Shaping a nanobody against a YlbF family regulator

A phenylalanine on a helix of the target sits where the binder's CDR2 and CDR3 loops meet, and side chains from both lean on it. The target is a YlbF family regulator from Chloroflexota, and the binder is a nanobody. Every structure and outcome here is computed; none has been measured.

Target sequence: MNDQVNEDIEIASSSIVKQSARDFAAAIAETPQFKAFEQAAYAFRNDQAAQQAMQALQQKQQSLRPLMQLNALNNIQREELLELQSAFTSQPVVQEYFSAQVELTTLCQALGDELSGAIGLNYAAACVASCCG

Starting nanobody: QVQLVESGGGLVQAGGSLRLSCAASGATIEFITMTWFRQAPGKEREFVAAVIAVPGFPTYLPSVKGRFTISRDNAKNTVYLQMSSLKPEDTAVYYCGGSWDPFGAVTLKLDYWGQGTQVTVSS

Predicted complex (target, then binder):
């Protein structure tokens, strides 16, 4: 066959690869890690106490950001931030959401490494090493 | 501007220990979620450990849990990664990072990061 790099063959190979990637993503969505993350994210978004704690912390951080960057908080401001941070991080739904996020991220990183190892070639320089910078 | 500088890397035998330090300047880290991540040649960046908010809620990559401990010393504006029971698989450049968003630490959506320090674990 004159594969004239038969551009259709190479385009078809690209199309097949893209479909395989979609199938792979669909399989990830069925993993226990992804389902646990979805459940934890739902619980976190629908927990009024956790959402209020997050909003209070974020609003206070935003208002104090310049002073924090100058290391110029007074003791009252510092203690208020510490209290808000503790109130947020002590929520069980927050801890569960963070833990589920770690498990899913770890799975995705392991799968990325598996893919990089399996394809072995020109991917290494172009795709993996430079994509997260 | 916040600057993060890692130190403490080196060559160590498997089973050994190292303590990495991340010194920050330009802002206090007390209210920033701090993270360690690593990158081995040919691999993507990998989250290792983070400490969310003071008094600190630490979380870890499952494969290092029980072997690595993240901590912070706000008086010295420094974050540490105590590594023990090191394995050849832990060989990587280790980076310190910071994020105003607590969830950014795990996904490596960072506002600041350092230049890294090499850790090499020999068999």
């Amino acid at each position: 066959m004159n594969d004239q790099v038969n551009e259709d063959i190479e385009i078809a190979s690209s199309s097949i690869v893209k479909q395989s990637a979609r199938d792979f993503a669909a399989a990830i969505a069925e993993t226990p890690q992804f389902k646990a993350f979805e459940q934890a994210a739902y619980a976190f978004r629908n927990d009024q106490a956790a959402q209020q704690a997050m909003q209070a912390l974020q609003q206070k951080q935003q208002s104090l950001r310049p002073l924090m960057q100058l290391n110029a908080l007074n003791n009252i401001q510092r203690e208020e931030l510490l209290e808000l941070q503790s109130a947020f991080t002590s929520q069980p739904v927050v801890q569960e959401y963070f833990s589920a996020q770690v498990e899913l991220t770890t799975l995705c990183q392991a799968l990325g490494d598996e893919l990089s190892g399996a394809i072995g070639l020109n991917y290494a320089a172009a795709c993996v090493a430079s994509c997260c910078g | 501007q916040v600057q993060l500088v890692e130190s403490g890397g080196g060559l160590v035998q498997a089973g050994g220990s190292l303590r990495l330090s991340c010194a920050a300047s330009g802002a206090t880290i007390e209210f920033i979620t701090m993270t360690w991540f690593r990158q081995a040649p040919g691999k993507e960046r990998e989250f290792v450990a983070a400490v969310i908010a003071v008094p600190g809620f630490p979380t870890y990559l499952p494969s290092v849990k029980g072997r690595f401990t993240i901590s912070r010393d706000n008086a010295k504006n420094t974050v540490y990664l105590q590594m023990s029971s090191l394995k050849p698989e832990d060989t990587a450049v280790y980076y310190c990072g910071g994020s105003w968003d607590p969830f950014g630490a795990v996904t490596l959506k960072l506002d600041y990061w350092g230049q890294g320090t090499q850790v090499t674990v020999s068999s």

That phenylalanine is the target's Phe98. Numbering runs sequentially along each chain, not by an antibody scheme. Each variant is made from the current lead, initially the starting nanobody, and compared with it. Its changes carry forward only if it ranks higher.

The first variant changes the binder's phenylalanine 31 to arginine and phenylalanine 103 to valine. Phe31, in CDR1, lies against the target's Met68, Leu73, Arg78, Leu81 and Leu82, while Phe103, in CDR3, sits among the target's Phe44, Phe88, Tyr97 and Phe98. The variant ranks far lower. It has no reliable pose, plausibly because a charge enters one greasy patch while the other loses a ring.

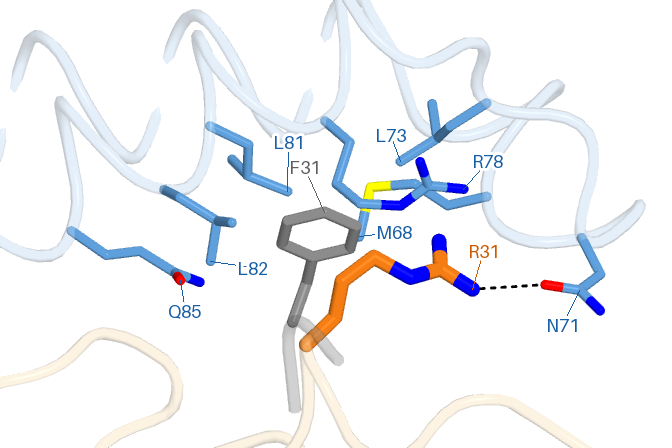
Phenylalanine 31 to arginine near target Met68, Arg78 and Leu82, with the old side chain gray, the new one orange and target residues blue. The close-ups each come from a single predicted structure, whose polar contacts are dashed; the text goes by what most predictions agree on, which may be fewer bonds.

Next come phenylalanine 31 to lysine, at the same leucine-rich patch, and proline 55 to asparagine, where CDR2 grazes the target's Ser86. A much weaker binder is expected. Again the pose is uncertain. Positive charge at position 31, beside the target's Arg78, is a shared suspect, though neither variant isolates it.

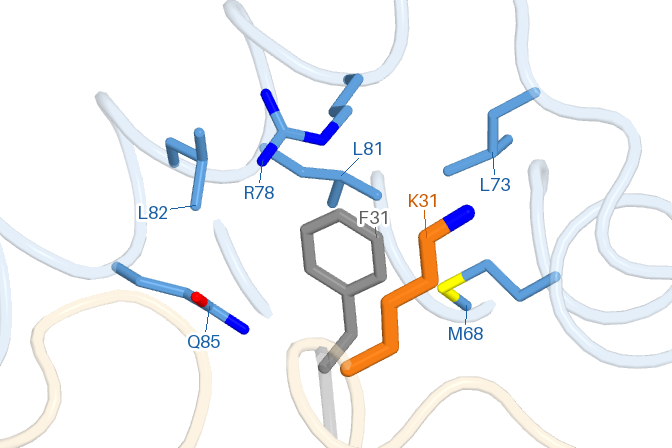
Phenylalanine 31 to lysine, laid onto the current lead's pose, near target Leu73, Arg78 and Leu81.

Glutamate 30 to tyrosine is paired with valine 106 to tyrosine. Glu30 touches the target's Leu82 and forms a salt bridge with its Arg78; Val106 meets the target's Phe98, Gln101 and Val102. The pair ranks lower. Contact with Arg78 and Gln101 is lost, which may outweigh new packing elsewhere.

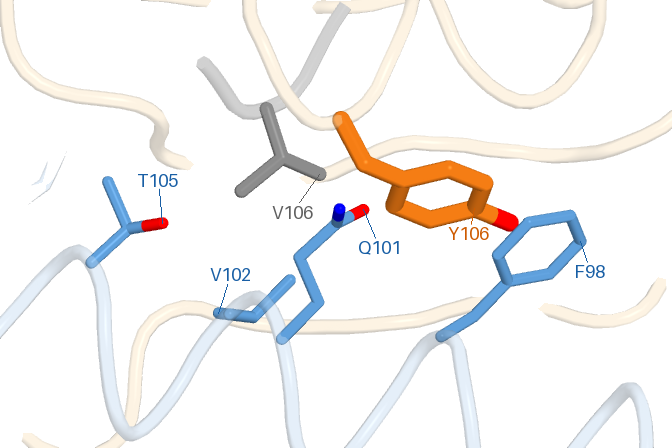
Valine 106 to tyrosine beside target Phe98, Gln101 and Val102.

Consider alanine 27 to threonine with tryptophan 100 to tyrosine. Ala27 brushes the target's Met68 and Gln69, and Trp100 rests on its Arg65 and Met68. The ranking hardly moves. Tyr100 keeps the same partners, suggesting a smaller ring suffices, and Thr27 hydrogen bonds to the Met68 backbone without evident benefit.

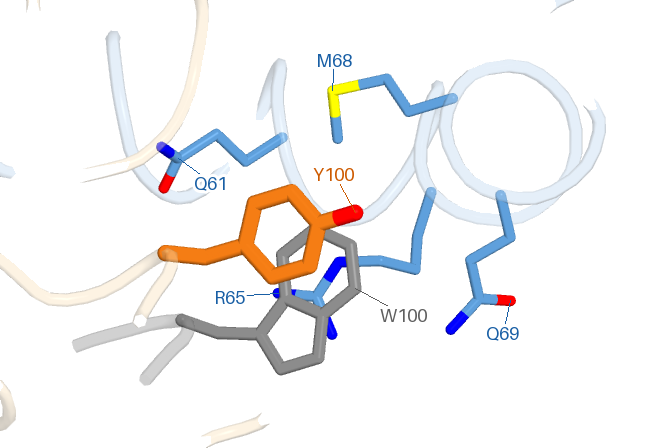
Tryptophan 100 to tyrosine beside target Arg65 and Met68.

Alanine 53 to serine alters a CDR2 residue that just reaches the target's Gln85. This variant ranks level with the current lead. The contact stays marginal, so the hydroxyl apparently finds nothing useful to do.

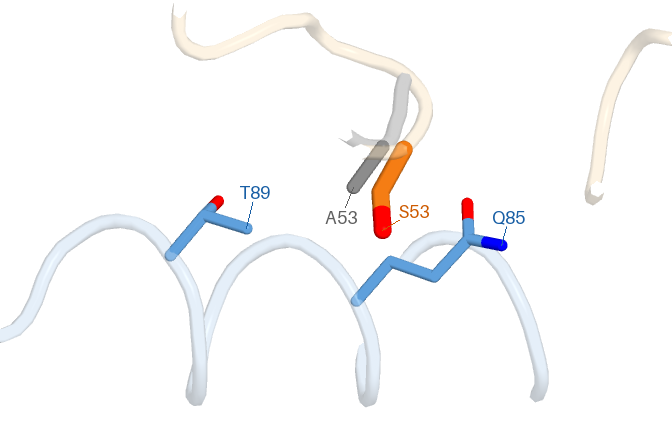
Alanine 53 to serine near target Gln85 and Thr89.

Phenylalanine 103 to tyrosine adds a hydroxyl to the ring seated in the target's aromatic cluster. The result is expected to be a weaker binder. No dependable pose emerges, and a reasonable inference is that this pocket lacks room or a bonding partner for a polar tip.

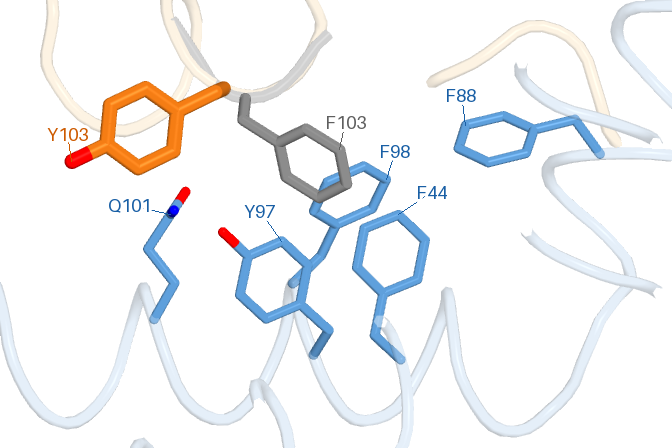
Phenylalanine 103 to tyrosine among target Phe44, Phe88, Tyr97 and Phe98.

Phenylalanine 57 to tryptophan enlarges a CDR2 ring lying on the target's Gln95 and Phe98. It ranks about the same. Trp57 retains only Gln95, and the binder's Val106 leaves the target's Gln101, so those lost contacts may matter little.

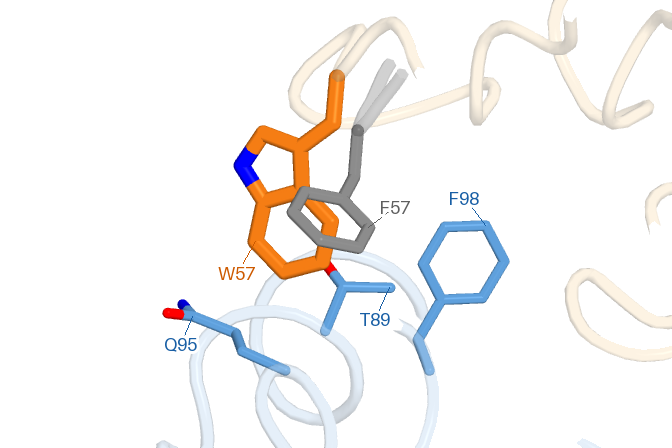
Phenylalanine 57 to tryptophan near target Gln95 and Phe98.

Alanine 27 to arginine, at the light contact with the target's Met68 and Gln69, now accompanies phenylalanine 103 to tyrosine in the aromatic pocket. This combination ranks lower. Its pose is unresolved, and Tyr103 could account for that, having done the same alone.

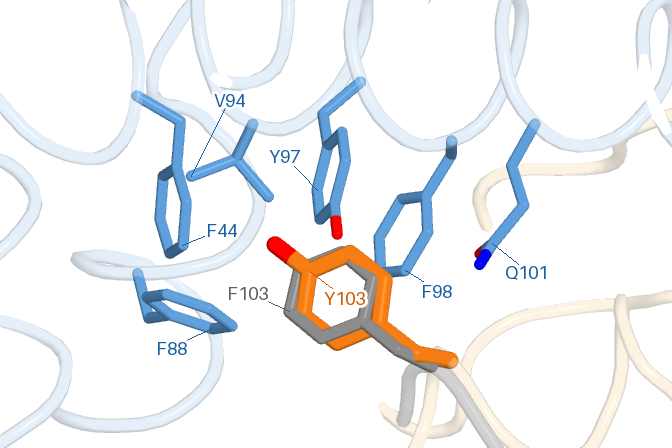
Phenylalanine 103 to tyrosine with target Phe44, Phe88, Val94, Tyr97 and Phe98.

Another variant takes phenylalanine 31 to leucine and valine 54 to glycine. Phe31 spans the target's leucine-rich patch, and Val54 touches Leu82 within it. The variant ranks higher and becomes the current lead. Leu31 meets the target's Leu81 and Leu82, and its backbone hydrogen bonds to the target's Gln85, although the binder's Glu30 loses its salt bridge. Smaller side chains may let the loops settle closer, but the credit cannot be divided.

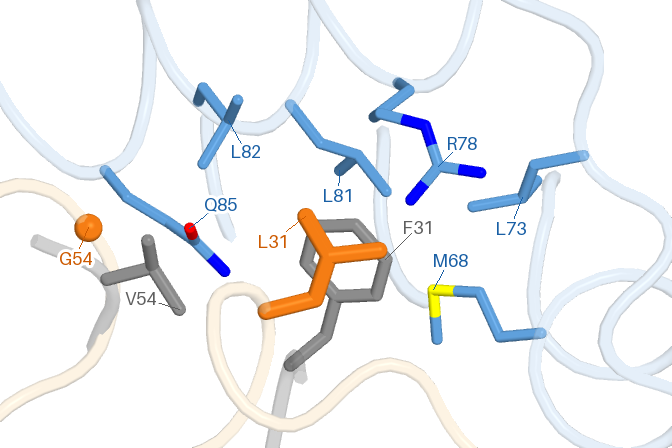
Phenylalanine 31 to leucine and valine 54 to glycine near target Leu81, Leu82 and Gln85.

Leucine 31 to serine comes with phenylalanine 57 to threonine. Leu31 lies on the target's Leu81 and Leu82, and Phe57 on its Gln95. A weaker binder is expected. Ser31 keeps only the backbone bond and Thr57 makes no lasting contact, which points to lost nonpolar packing.

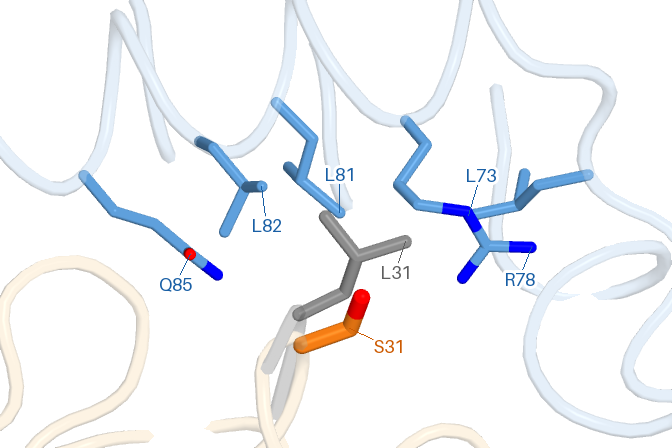
Leucine 31 to serine near target Leu81, Leu82 and Gln85.

Isoleucine 52 to phenylalanine changes a CDR2 residue resting on the target's Thr89 and Phe98. This single change ranks higher and joins the current lead. Phe52 keeps both partners, and the binder's Phe103 now also reaches the target's Met54. A ring probably fills the space beside Phe98 better than a branched chain does.

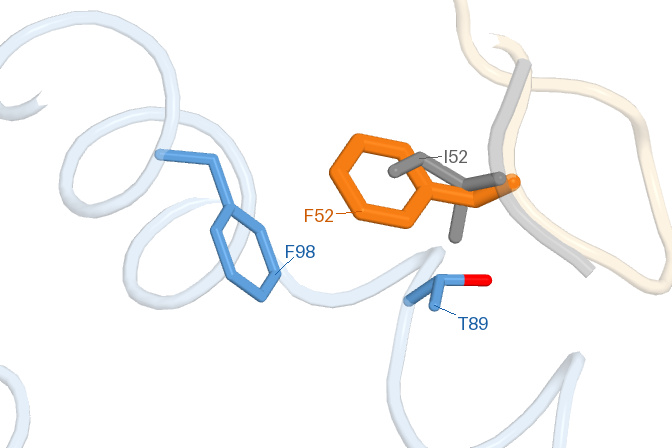
Isoleucine 52 to phenylalanine beside target Thr89 and Phe98.

Now take glutamate 30 to tyrosine, against the target's Leu82, and phenylalanine 103 to isoleucine, in the aromatic pocket. Together they rank lower. Tyr30 still touches Leu82, but Ile103 misses the target's Met54 and Phe88. An underfilled pocket is a likely cause, though Tyr30 has now appeared in two lower-ranking variants.

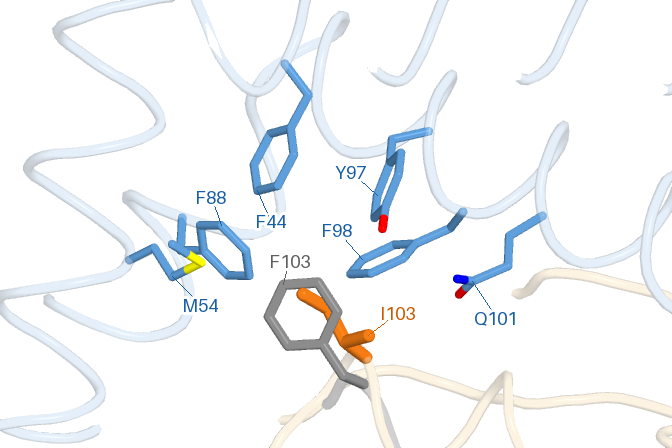
Phenylalanine 103 to isoleucine among target Phe44, Met54, Phe88 and Tyr97.

Threonine 28 to serine is combined with proline 55 to serine. In the current lead, Thr28 hydrogen bonds to the target's Asn71 and Pro55 rests on its Ser86. The variant is expected to be a stronger binder, and both changes are kept. Ser28 has no steady partner, whereas Ser55 lies against the target's Thr89 and Ser90, hydrogen bonding to Thr89 through both backbone and side chain. That network is the likelier explanation, although it is not tested separately.

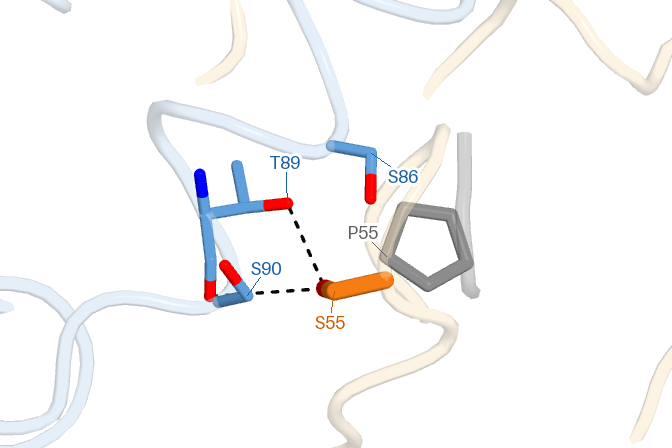
Proline 55 to serine beside target Ser86, Thr89 and Ser90.

Valine 106 to threonine swaps a methyl for a hydroxyl where the binder touches the target's Gln101 and Val102. Predicted binding is essentially unchanged. The threonine stays on Val102 and hydrogen bonds to Gln101, perhaps just repaying the cost of shedding water.

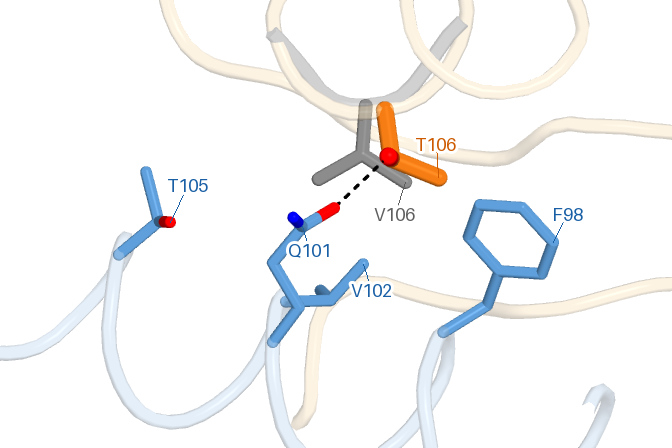
Valine 106 to threonine beside target Gln101 and Val102.

Leucine 31 to alanine and serine 55 to methionine alter residues engaged, respectively, with the target's Arg78, Leu81, Leu82 and Gln85, and with its Thr89 and Ser90. The variant ranks lower. Ala31 scarcely reaches the target. Met55 contacts the target's Ser86 and Ser90, but the bonds to Thr89 disappear, including one from the binder's Ala53 backbone. Either change could be responsible.

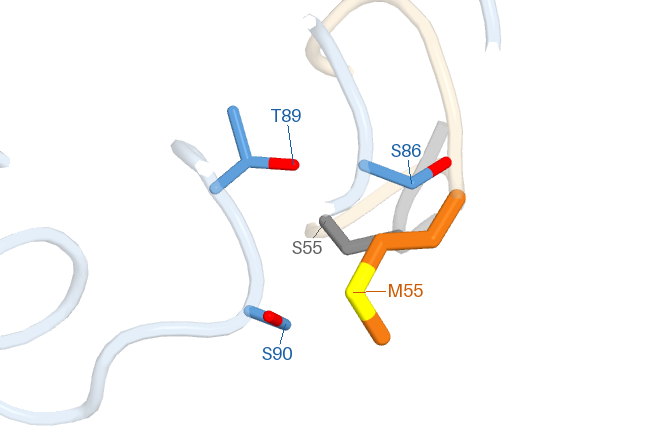
Serine 55 to methionine near target Ser86, Thr89 and Ser90.

Leucine 31 to tyrosine, on the leucine-rich patch, is joined by phenylalanine 52 to valine, on the target's Thr89 and Phe98. This is expected to be a weaker binder. Tyr31 adds contact with the target's Leu73 and a hydrogen bond to its Arg78, and Val52 keeps its partners, but CDR3 loses the target's Met54 and Leu57. Since the Met54 contact arrived with Phe52, removing that ring may undo its benefit.

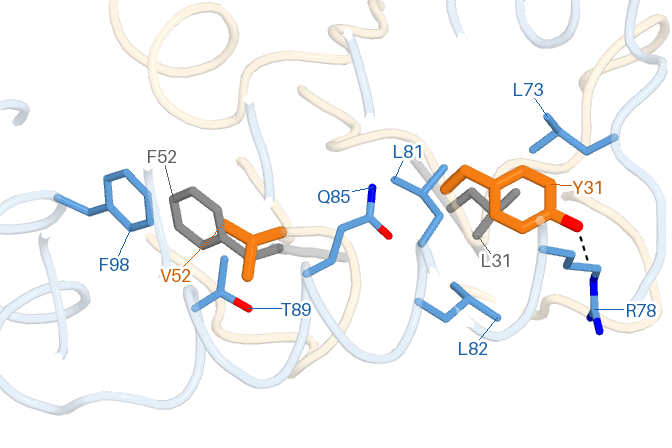
Leucine 31 to tyrosine and phenylalanine 52 to valine with target Arg78, Leu82, Thr89 and Phe98.

Glycine 54 to tyrosine places a ring where the binder skims the target's Leu82, Gln85 and Ser86. It ranks far lower. Tyr54 lies on Leu82 and Ser86, but its neighbours lose some hold on the target's Thr89: Ala53 its backbone bond, Ser55 its packing. The bulk seems to lever the loop off the helix.

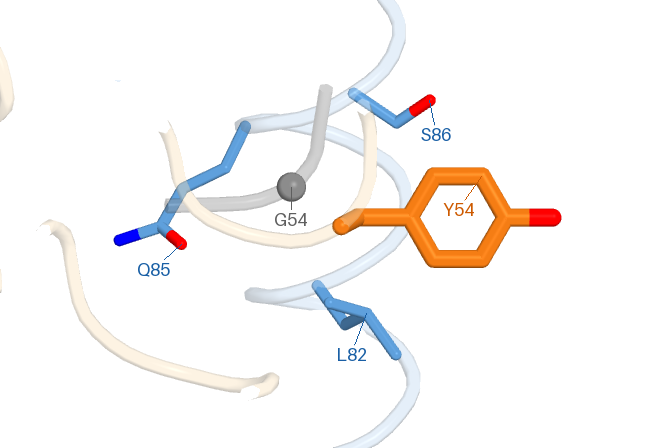
Glycine 54 to tyrosine near target Leu82, Gln85 and Ser86.

Alanine 53 to tyrosine comes with valine 106 to leucine. Ala53 touches the target's Gln85 and bonds to its Thr89, while Val106 meets its Gln101 and Val102. The ranking is about even. Tyr53 keeps its backbone bond and reaches the target's Leu57, and Leu106 adds the target's Phe98. The binder's Pro102, however, leaves the target's Leu57 and Phe88, so gains and losses may cancel.

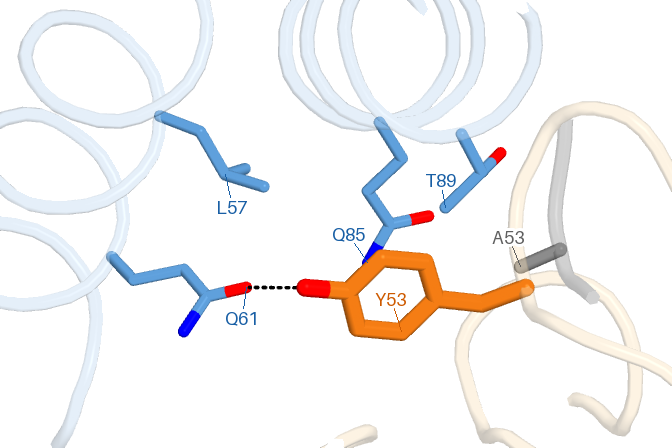
Alanine 53 to tyrosine near target Leu57, Gln85 and Thr89.

The best design overall therefore carries Ser28, Leu31, Phe52, Gly54 and Ser55. It ranks far higher than the start, and its interface is predicted with confidence.

Final nanobody: QVQLVESGGGLVQAGGSLRLSCAASGASIELITMTWFRQAPGKEREFVAAVFAGSGFPTYLPSVKGRFTISRDNAKNTVYLQMSSLKPEDTAVYYCGGSWDPFGAVTLKLDYWGQGTQVTVSS

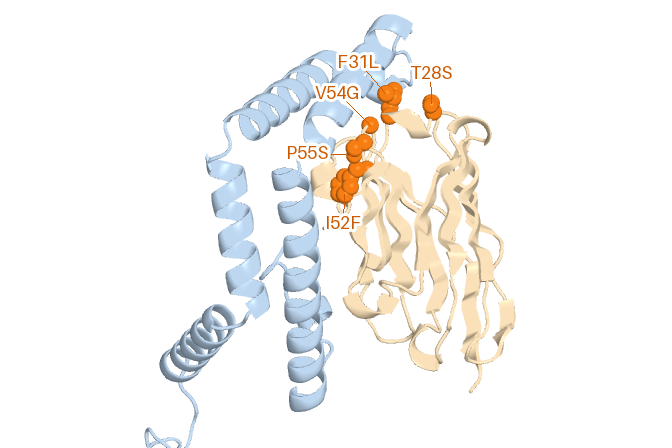
The final complex, with the target pale blue, the binder pale orange and side chains that differ from the start as orange spheres.

What does this target want? The predictions favor phenylalanine at binder position 103, filling the aromatic pocket, and another at 52, against the target's Thr89 and Phe98. At 31 they favor a medium-sized nonpolar side chain, with leucine alongside Gly54 faring best. Along CDR2 they favor a close approach, with glycine at 54 and a small hydrogen-bonding serine at 55 to engage the target's Thr89. Binder positions 53, 57, 100 and 106 tolerate some substitutions without clear gain.

The predictions argue most directly against a hydroxyl on the ring at 103 and bulk at 54. Less certainly, because the changes come in pairs, they disfavor charged or very small residues at 31, tyrosine at 30, and small branched side chains in place of the rings at 52 and 103.